# A nanobody against a methyltransferase DNA-binding domain

The target is a methylated-DNA-[protein]-cysteine S-methyltransferase DNA binding domain-containing protein from the FCB group.

Target sequence: MLKGFFKKVHEIVAGIPPGSVMTYGQIAAMAGNPRASRAVGYALRAVPDGVDIPWHRVVNSKGEISSRRTMQGDDDRVLQRVLLESEGVVFNRLSRIDLKKYQLVPEEHPAL

Starting nanobody, numbered sequentially: EVQLVESGGGLVQAGGSLRLSCVASGISLSNKPLAWYRQPPGNERDWVATIVDEKTYYADSVKGRFTVSRDNAKNTLYLQMNSLEPEDTATYYCWDTYRRIWGQGTLVTVSS

The predicted pose of the binder on its target:
Amino acid sequence: MLKGFFKKVHEIVAGIPPGSVMTYGQIAAMAGNPRASRAVGYALRAVPDGVDIPWHRVVNSKGEISSRRTMQGDDDRVLQRVLLESEGVVFNRLSRIDLKKYQLVPEEHPAL
Amino acid sequence: EVQLVESGGGLVQAGGSLRLSCVASGISLSNKPLAWYRQPPGNERDWVATIVDEKTYYADSVKGRFTVSRDNAKNTLYLQMNSLEPEDTATYYCWDTYRRIWGQGTLVTVSS
Repeated sequence: MLKGFFKKVHEIVAGIPPGSVMTYGQIAAMAGNPRASRAVGYALRAVPDGVDIPWHRVVNSKGEISSRRTMQGDDDRVLQRVLLESEGVVFNRLSRIDLKKYQLVPEEHPAL
Repeated sequence: EVQLVESGGGLVQAGGSLRLSCVASGISLSNKPLAWYRQPPGNERDWVATIVDEKTYYADSVKGRFTVSRDNAKNTLYLQMNSLEPEDTATYYCWDTYRRIWGQGTLVTVSS
């Protein structure tokens, strides 16, 4: 179960193009467990060697960068913002992005 | 196996310069967003600089003094550090942003 969920999370996130984002809750639902948004965060820190995952394209439901430290105490918030801005994502004065503009809705669920 | 190996650290007097290198094996650094972090003694790792394609980004504390660059042919990331200050004393790490792979670190000690 957990290995399959992490793999689904990695595959979903790998498909987010530059300049688009998804939310933790959106990814959890797409990966088969809509209540597992915290586990999405853990999955993004548990990337296998040699796998490119654009983890920086994942934000919370308010369009904010999550304040999360690694087990080594690292803080990725500044780096994530830099990466998103380099892709054309704009943050407002509250350090939020407009999810209506930037949140990707996958083609497999057209116009529900 | 994927490895990042930093070198070029050492003891330098304030006002001096050092050039750090990060050589990758097992992966290509080409076309990847890459970062330098530093961990001062007894503190958490802090973001220093990022290179995305040809664009560079710096923490306020190092702007104008540090320059990040990349040599794709040598699979190497560089950090040129000028006008060093005692507050720059830290172990410096390179970081593959997508794979979340840390290098082994190189110690820089800046004496007053």

All structures and binding changes here are computed predictions rather than measurements.

## CDR3 and the target loop around Asp52

Mutating binder Val52 to Ser and Arg99 to Leu is predicted to reduce affinity sharply. Val52 only grazes the target, while Arg99 packs on target Gly50 and forms a salt bridge with target Asp52. The variant has no reliable pose, perhaps because leucine cannot pair with that acid. The starting design remains the parent, the best design so far.

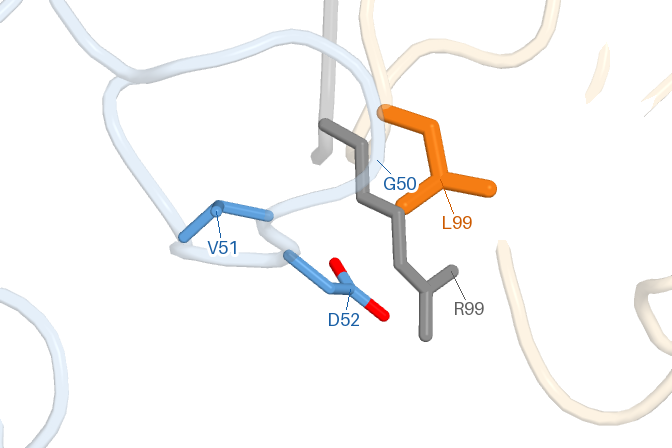
Arg99 to Leu beside target Gly50, Val51 and Asp52, with the old side chain gray, the new one orange and the target blue. The close-ups each come from a single predicted structure, whose polar contacts are dashed; a bond that most other predictions lack is treated as absent in the text.

Against the parent, the variant with Tyr57 to Arg, Arg99 to Lys and Arg100 to Ser loses heavily on predicted affinity. No dependable pose emerges. Serine is too short to copy Arg100, which hydrogen-bonds to the target's Leu44 backbone, packs on its Trp55 and pairs with its Asp76, but any of the mutations could be responsible.

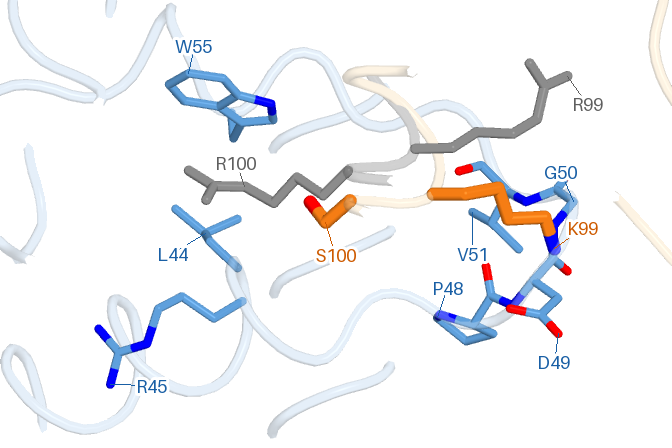
Arg100 to Ser and Arg99 to Lys, overlaid on the parent's pose, near target Leu44, Gly50 and Trp55.

With Tyr98 to Arg, Arg99 to Tyr and Arg100 to Thr, the computed strength of binding shrinks drastically. The parent's Tyr98 lies against target Asp52, Ile53, Pro54 and His56 and hydrogen-bonds to target Arg57. Replacing that ring and both neighbouring arginines leaves the pose uncertain.

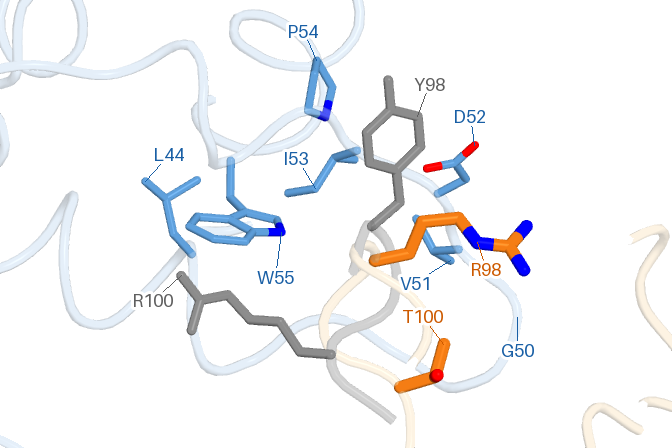
Tyr98 to Arg and Arg100 to Thr near target Leu44, Asp52, Pro54 and Trp55.

The Arg99 to Lys substitution alone reduces predicted affinity. Lysine leaves target Gly50 and Asp52 for the target's Pro48 backbone and Asp49, and binder Tyr98 loses its hydrogen bond to target Arg57. Keeping the charge apparently does not guarantee keeping the partner.

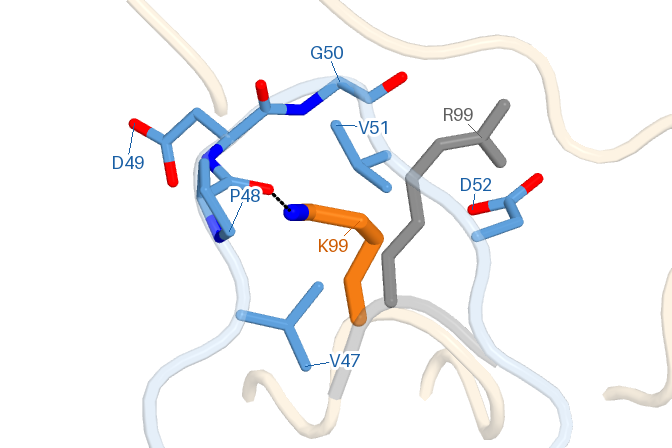
Arg99 to Lys beside target Pro48, Asp49 and Asp52.

Combining Tyr57 to Ser, Tyr98 to Asn and Arg100 to Met gives a variant that trails the parent badly in modelled affinity. It cannot be placed with confidence. Two packing rings and the charge facing target Asp76 go together, so their costs cannot be separated.

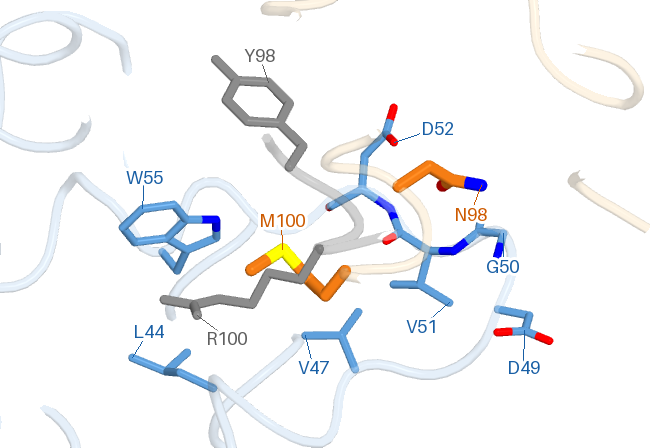
Tyr98 to Asn and Arg100 to Met, overlaid on the parent's pose, near target Leu44, Asp52 and Trp55.

## CDR2 and the flanking loops

For the Tyr57 to Phe variant, the predicted strength of binding falls steeply. Tyr57 in CDR2 rests on Val82 and Ser86 of a target helix, and removing just its hydroxyl leaves no trustworthy pose. That hydroxyl has no evident hydrogen bond to the target, so the contacts do not explain the loss.

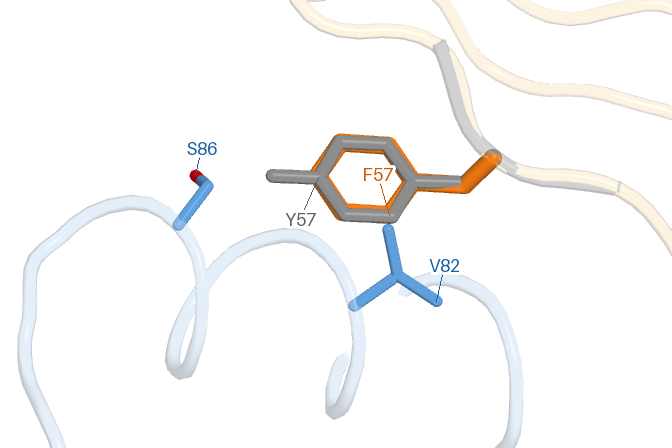
Tyr57 to Phe, overlaid on the parent's pose, beside target Val82 and Ser86.

Together, the Lys32 to Arg, Tyr57 to Phe and Tyr98 to Phe substitutions greatly reduce expected affinity. The pose is again unresolved. Lys32 in CDR1 pairs with target Asp52 in the parent, and Phe98 lacks the hydroxyl to bond with target Arg57, but Phe57 alone could account for the result.

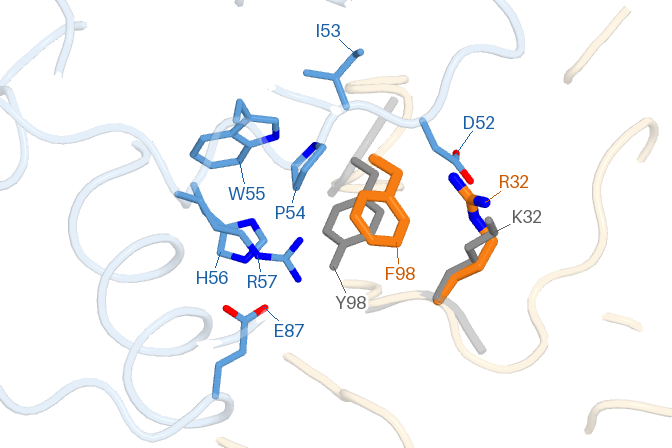
Tyr98 to Phe and Lys32 to Arg, overlaid on the parent's pose, near target Asp52, His56 and Arg57.

Against the parent, the Glu54 to Arg variant wins by a wide margin on predicted affinity. Neither side chain at this CDR2 position touches the target steadily, so contacts offer no explanation. The charge reversal might suit the target's acidic patches at long range. This variant becomes the parent.

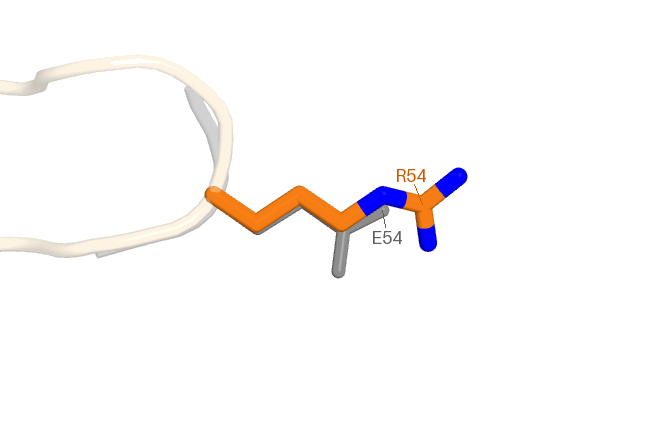
Glu54 to Arg, with no target residue close enough to draw.

## CDR3 around target Trp55 and Leu79

For the variant with Trp95 to Tyr and Tyr98 to Trp, the modelled strength of binding shrinks. Tyr95 packs on target Leu79, which Trp95 only brushes. Trp98 covers the target loop but loses the hydrogen bonds to its Ile53 and Arg57. Binder Tyr37 and Trp47 also slip off target Leu79, and binder Thr97 off target Trp55.

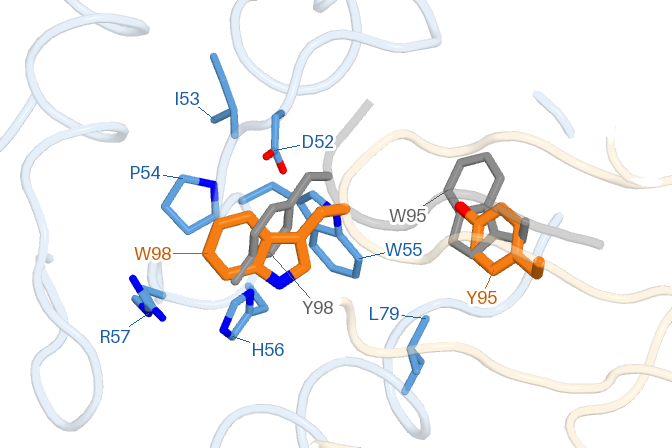
Tyr98 to Trp and Trp95 to Tyr near target Pro54, His56, Arg57 and Leu79.

The triple substitution Trp95 to Tyr, Thr97 to Val and Tyr98 to Trp enhances predicted affinity. Tyr95 again reaches target Leu79, and Trp98 now hydrogen-bonds to target His56. Val97 preserves the backbone hydrogen bond to target Trp55 and the packing on target Trp55 and Leu79. Only valine separates this variant from the previous one, suggesting that with Tyr95 and Trp98 present, this hydrophobic spot prefers a methyl to a hydroxyl. All three mutations carry forward.

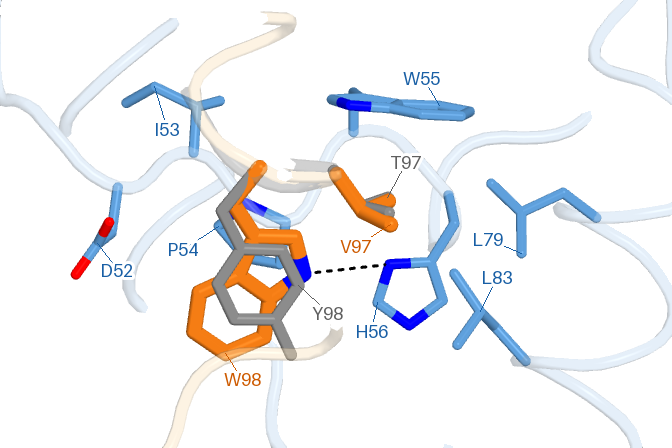
Tyr98 to Trp and Thr97 to Val near target Trp55, His56 and Leu79.

Against the new parent, the Arg100 to Met variant loses on computed affinity. Methionine still packs on target Val47 and Trp55, but gives up the target's Leu44 backbone and Asp76. Packing alone seems unable to replace arginine's hydrogen bond and salt bridge.

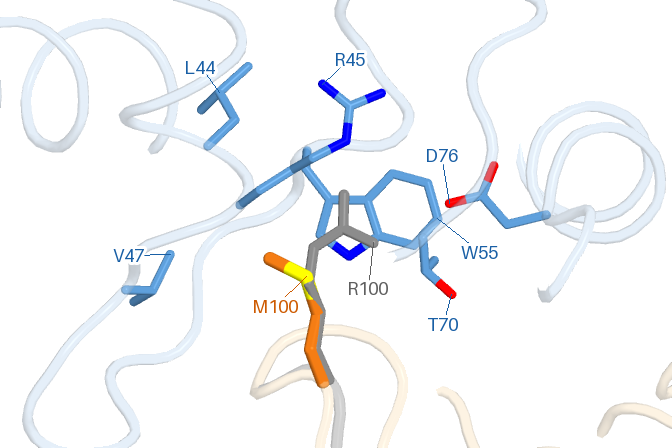
Arg100 to Met among target Leu44, Val47, Trp55 and Asp76.

With Arg99 to Val and Arg100 to Tyr, the expected strength of binding drops a long way. Val99 still touches target Gly50, and Tyr100 hydrogen-bonds to target Leu44 and Trp55. The salt bridges these positions made to target Asp52 and Asp76 both vanish, which is the likely cost.

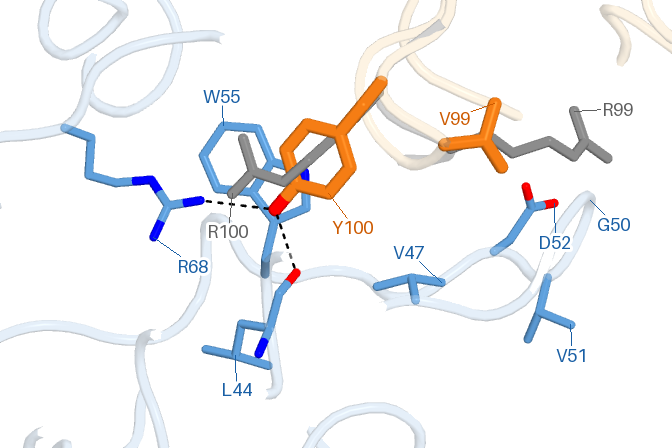
Arg100 to Tyr and Arg99 to Val near target Leu44, Asp52 and Trp55.

Substituting Lys32 to His, Val97 to Ala and Arg100 to His is predicted to reduce affinity severely. No convincing pose remains. Mostly neutral histidines are probably poor partners for target Asp52 and Asp76, and alanine offers less surface to target Trp55 and Leu79.

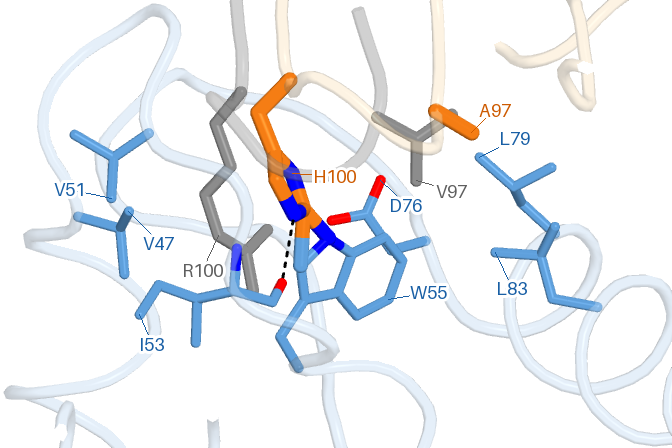
Arg100 to His and Val97 to Ala near target Trp55, Asp76 and Leu79.

## The CDR3 tip and the CDR2 edge

Against the parent, the variant with Val52 to Thr and Arg99 to Lys wins on predicted affinity. Thr52, like valine, only skims target Leu83 and Ser86. This time Lys99 keeps the salt bridge to target Asp52 and packs along target Gly50, Val51 and Asp52. Lysine alone was unfavorable in the starting design, so its value may depend on the surrounding residues, and Thr52 may share the credit. Both mutations join the parent.

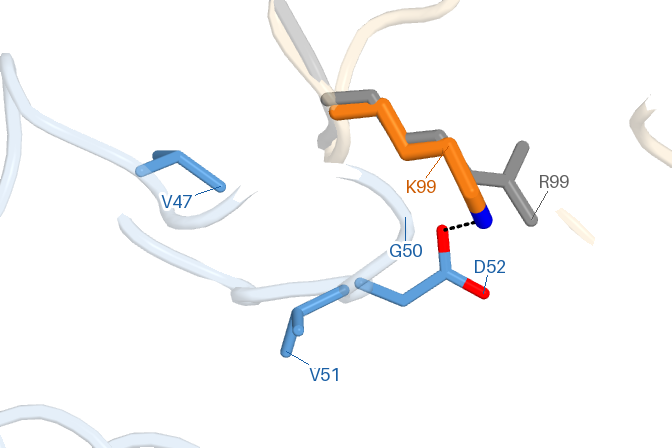
Arg99 to Lys beside target Gly50, Val51 and Asp52.

For the Arg100 to Asn variant, the computed strength of binding shrinks dramatically. No reliable pose is found. Short, neutral asparagine presumably cannot span the target's Leu44, Trp55 and Asp76 as arginine does.

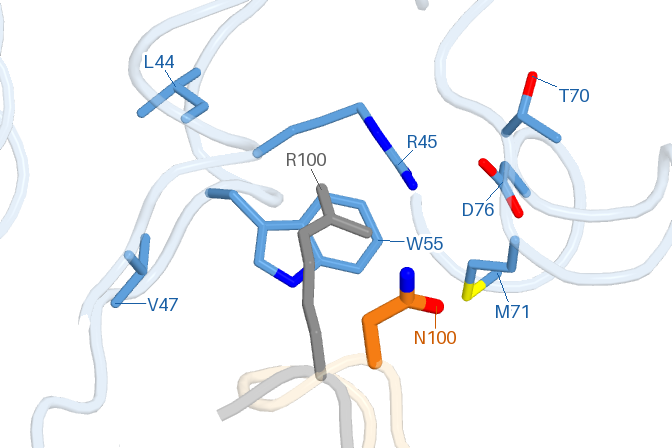
Arg100 to Asn near target Leu44, Trp55 and Asp76.

The Trp98 to Met substitution strongly reduces modelled affinity. Methionine retains the backbone hydrogen bond with target Ile53 and some packing, but loses contact with target Asp52 and the hydrogen bond to target His56. This surface appears to suit a broad ring with a polar group.

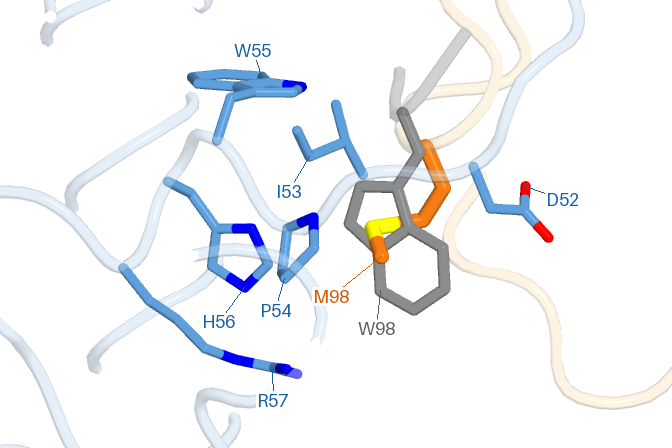
Trp98 to Met against target Asp52, Ile53, Pro54 and His56.

The variant with Asp53 to Pro and Lys99 to Arg loses to the parent on predicted affinity. Arginine keeps the salt bridge to target Asp52 but packs only on target Gly50, and binder Trp47 leaves target Leu79. Binder position 53 makes no steady contact either way, though proline could reshape CDR2, so the cause stays open.

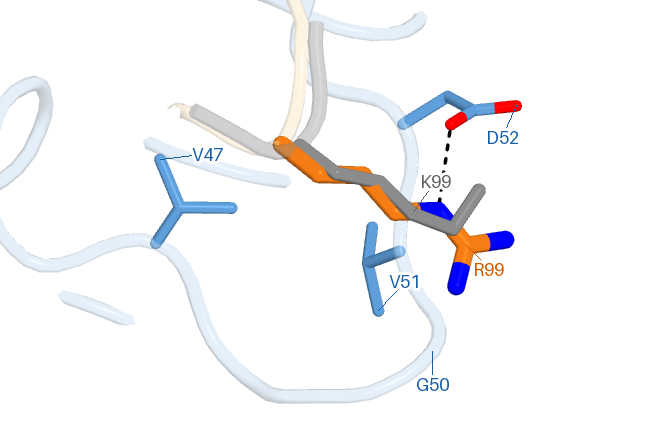
Lys99 to Arg beside target Gly50, Val51 and Asp52.

For the Tyr57 to His variant, the predicted strength of binding persists about unchanged. Histidine packs on target Val82 and Ser86 as tyrosine does. A polar ring may be enough here, although phenylalanine was tried on a different parent. Tyr57 stays.

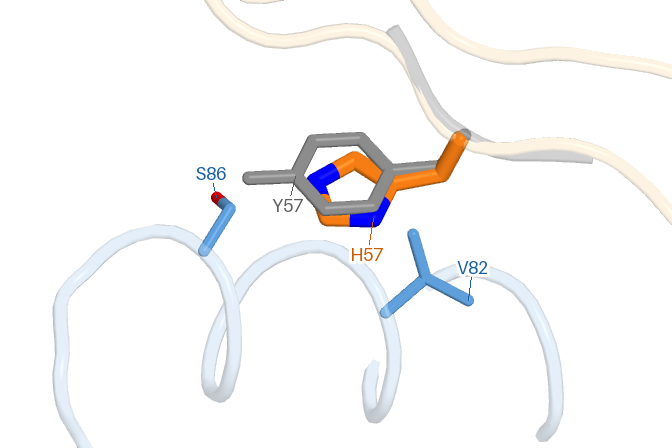
Tyr57 to His beside target Val82 and Ser86.

## What the target wants

The best design carries Val52 to Thr, Glu54 to Arg, Trp95 to Tyr, Thr97 to Val, Tyr98 to Trp and Arg99 to Lys. It is predicted to bind far more strongly than the start, with a confidently modelled interface.

Final sequence: EVQLVESGGGLVQAGGSLRLSCVASGISLSNKPLAWYRQPPGNERDWVATITDRKTYYADSVKGRFTVSRDNAKNTLYLQMNSLEPEDTATYYCYDVWKRIWGQGTLVTVSS

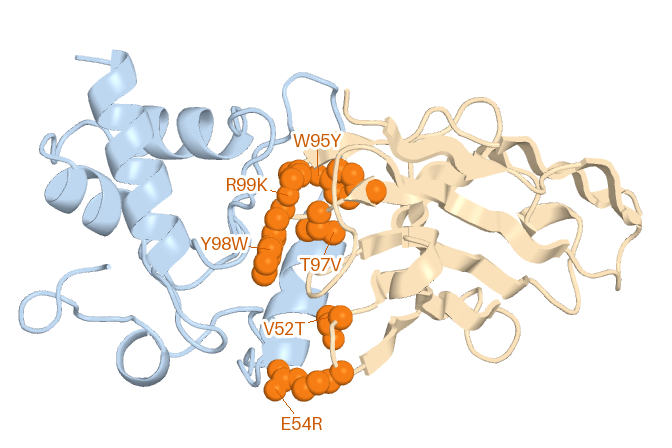
The final complex, with the target pale blue, the binder pale orange and the changed side chains as orange spheres.

The predictions favor a CDR3 that combines packing with positive charge. Binder position 100 wants arginine, reaching the target's Leu44 backbone, Trp55 and Asp76. Position 99 wants a basic side chain on target Asp52, lysine in the final setting, alongside binder Lys32. Position 98 suits an aromatic ring that can hydrogen-bond, with tryptophan favored in the company of Tyr95 and Val97.

Those last two residues join binder Tyr37, Trp47 and Thr50 around target Leu79. Binder Glu44 and Arg45, never varied, pair with target Arg69 and Asp74. In CDR2, the predictions favor arginine over glutamate at 54 and tyrosine or histidine at 57. They argue against neutral residues at 99 or 100, methionine at 98 and, at least in the starting design, phenylalanine at 57.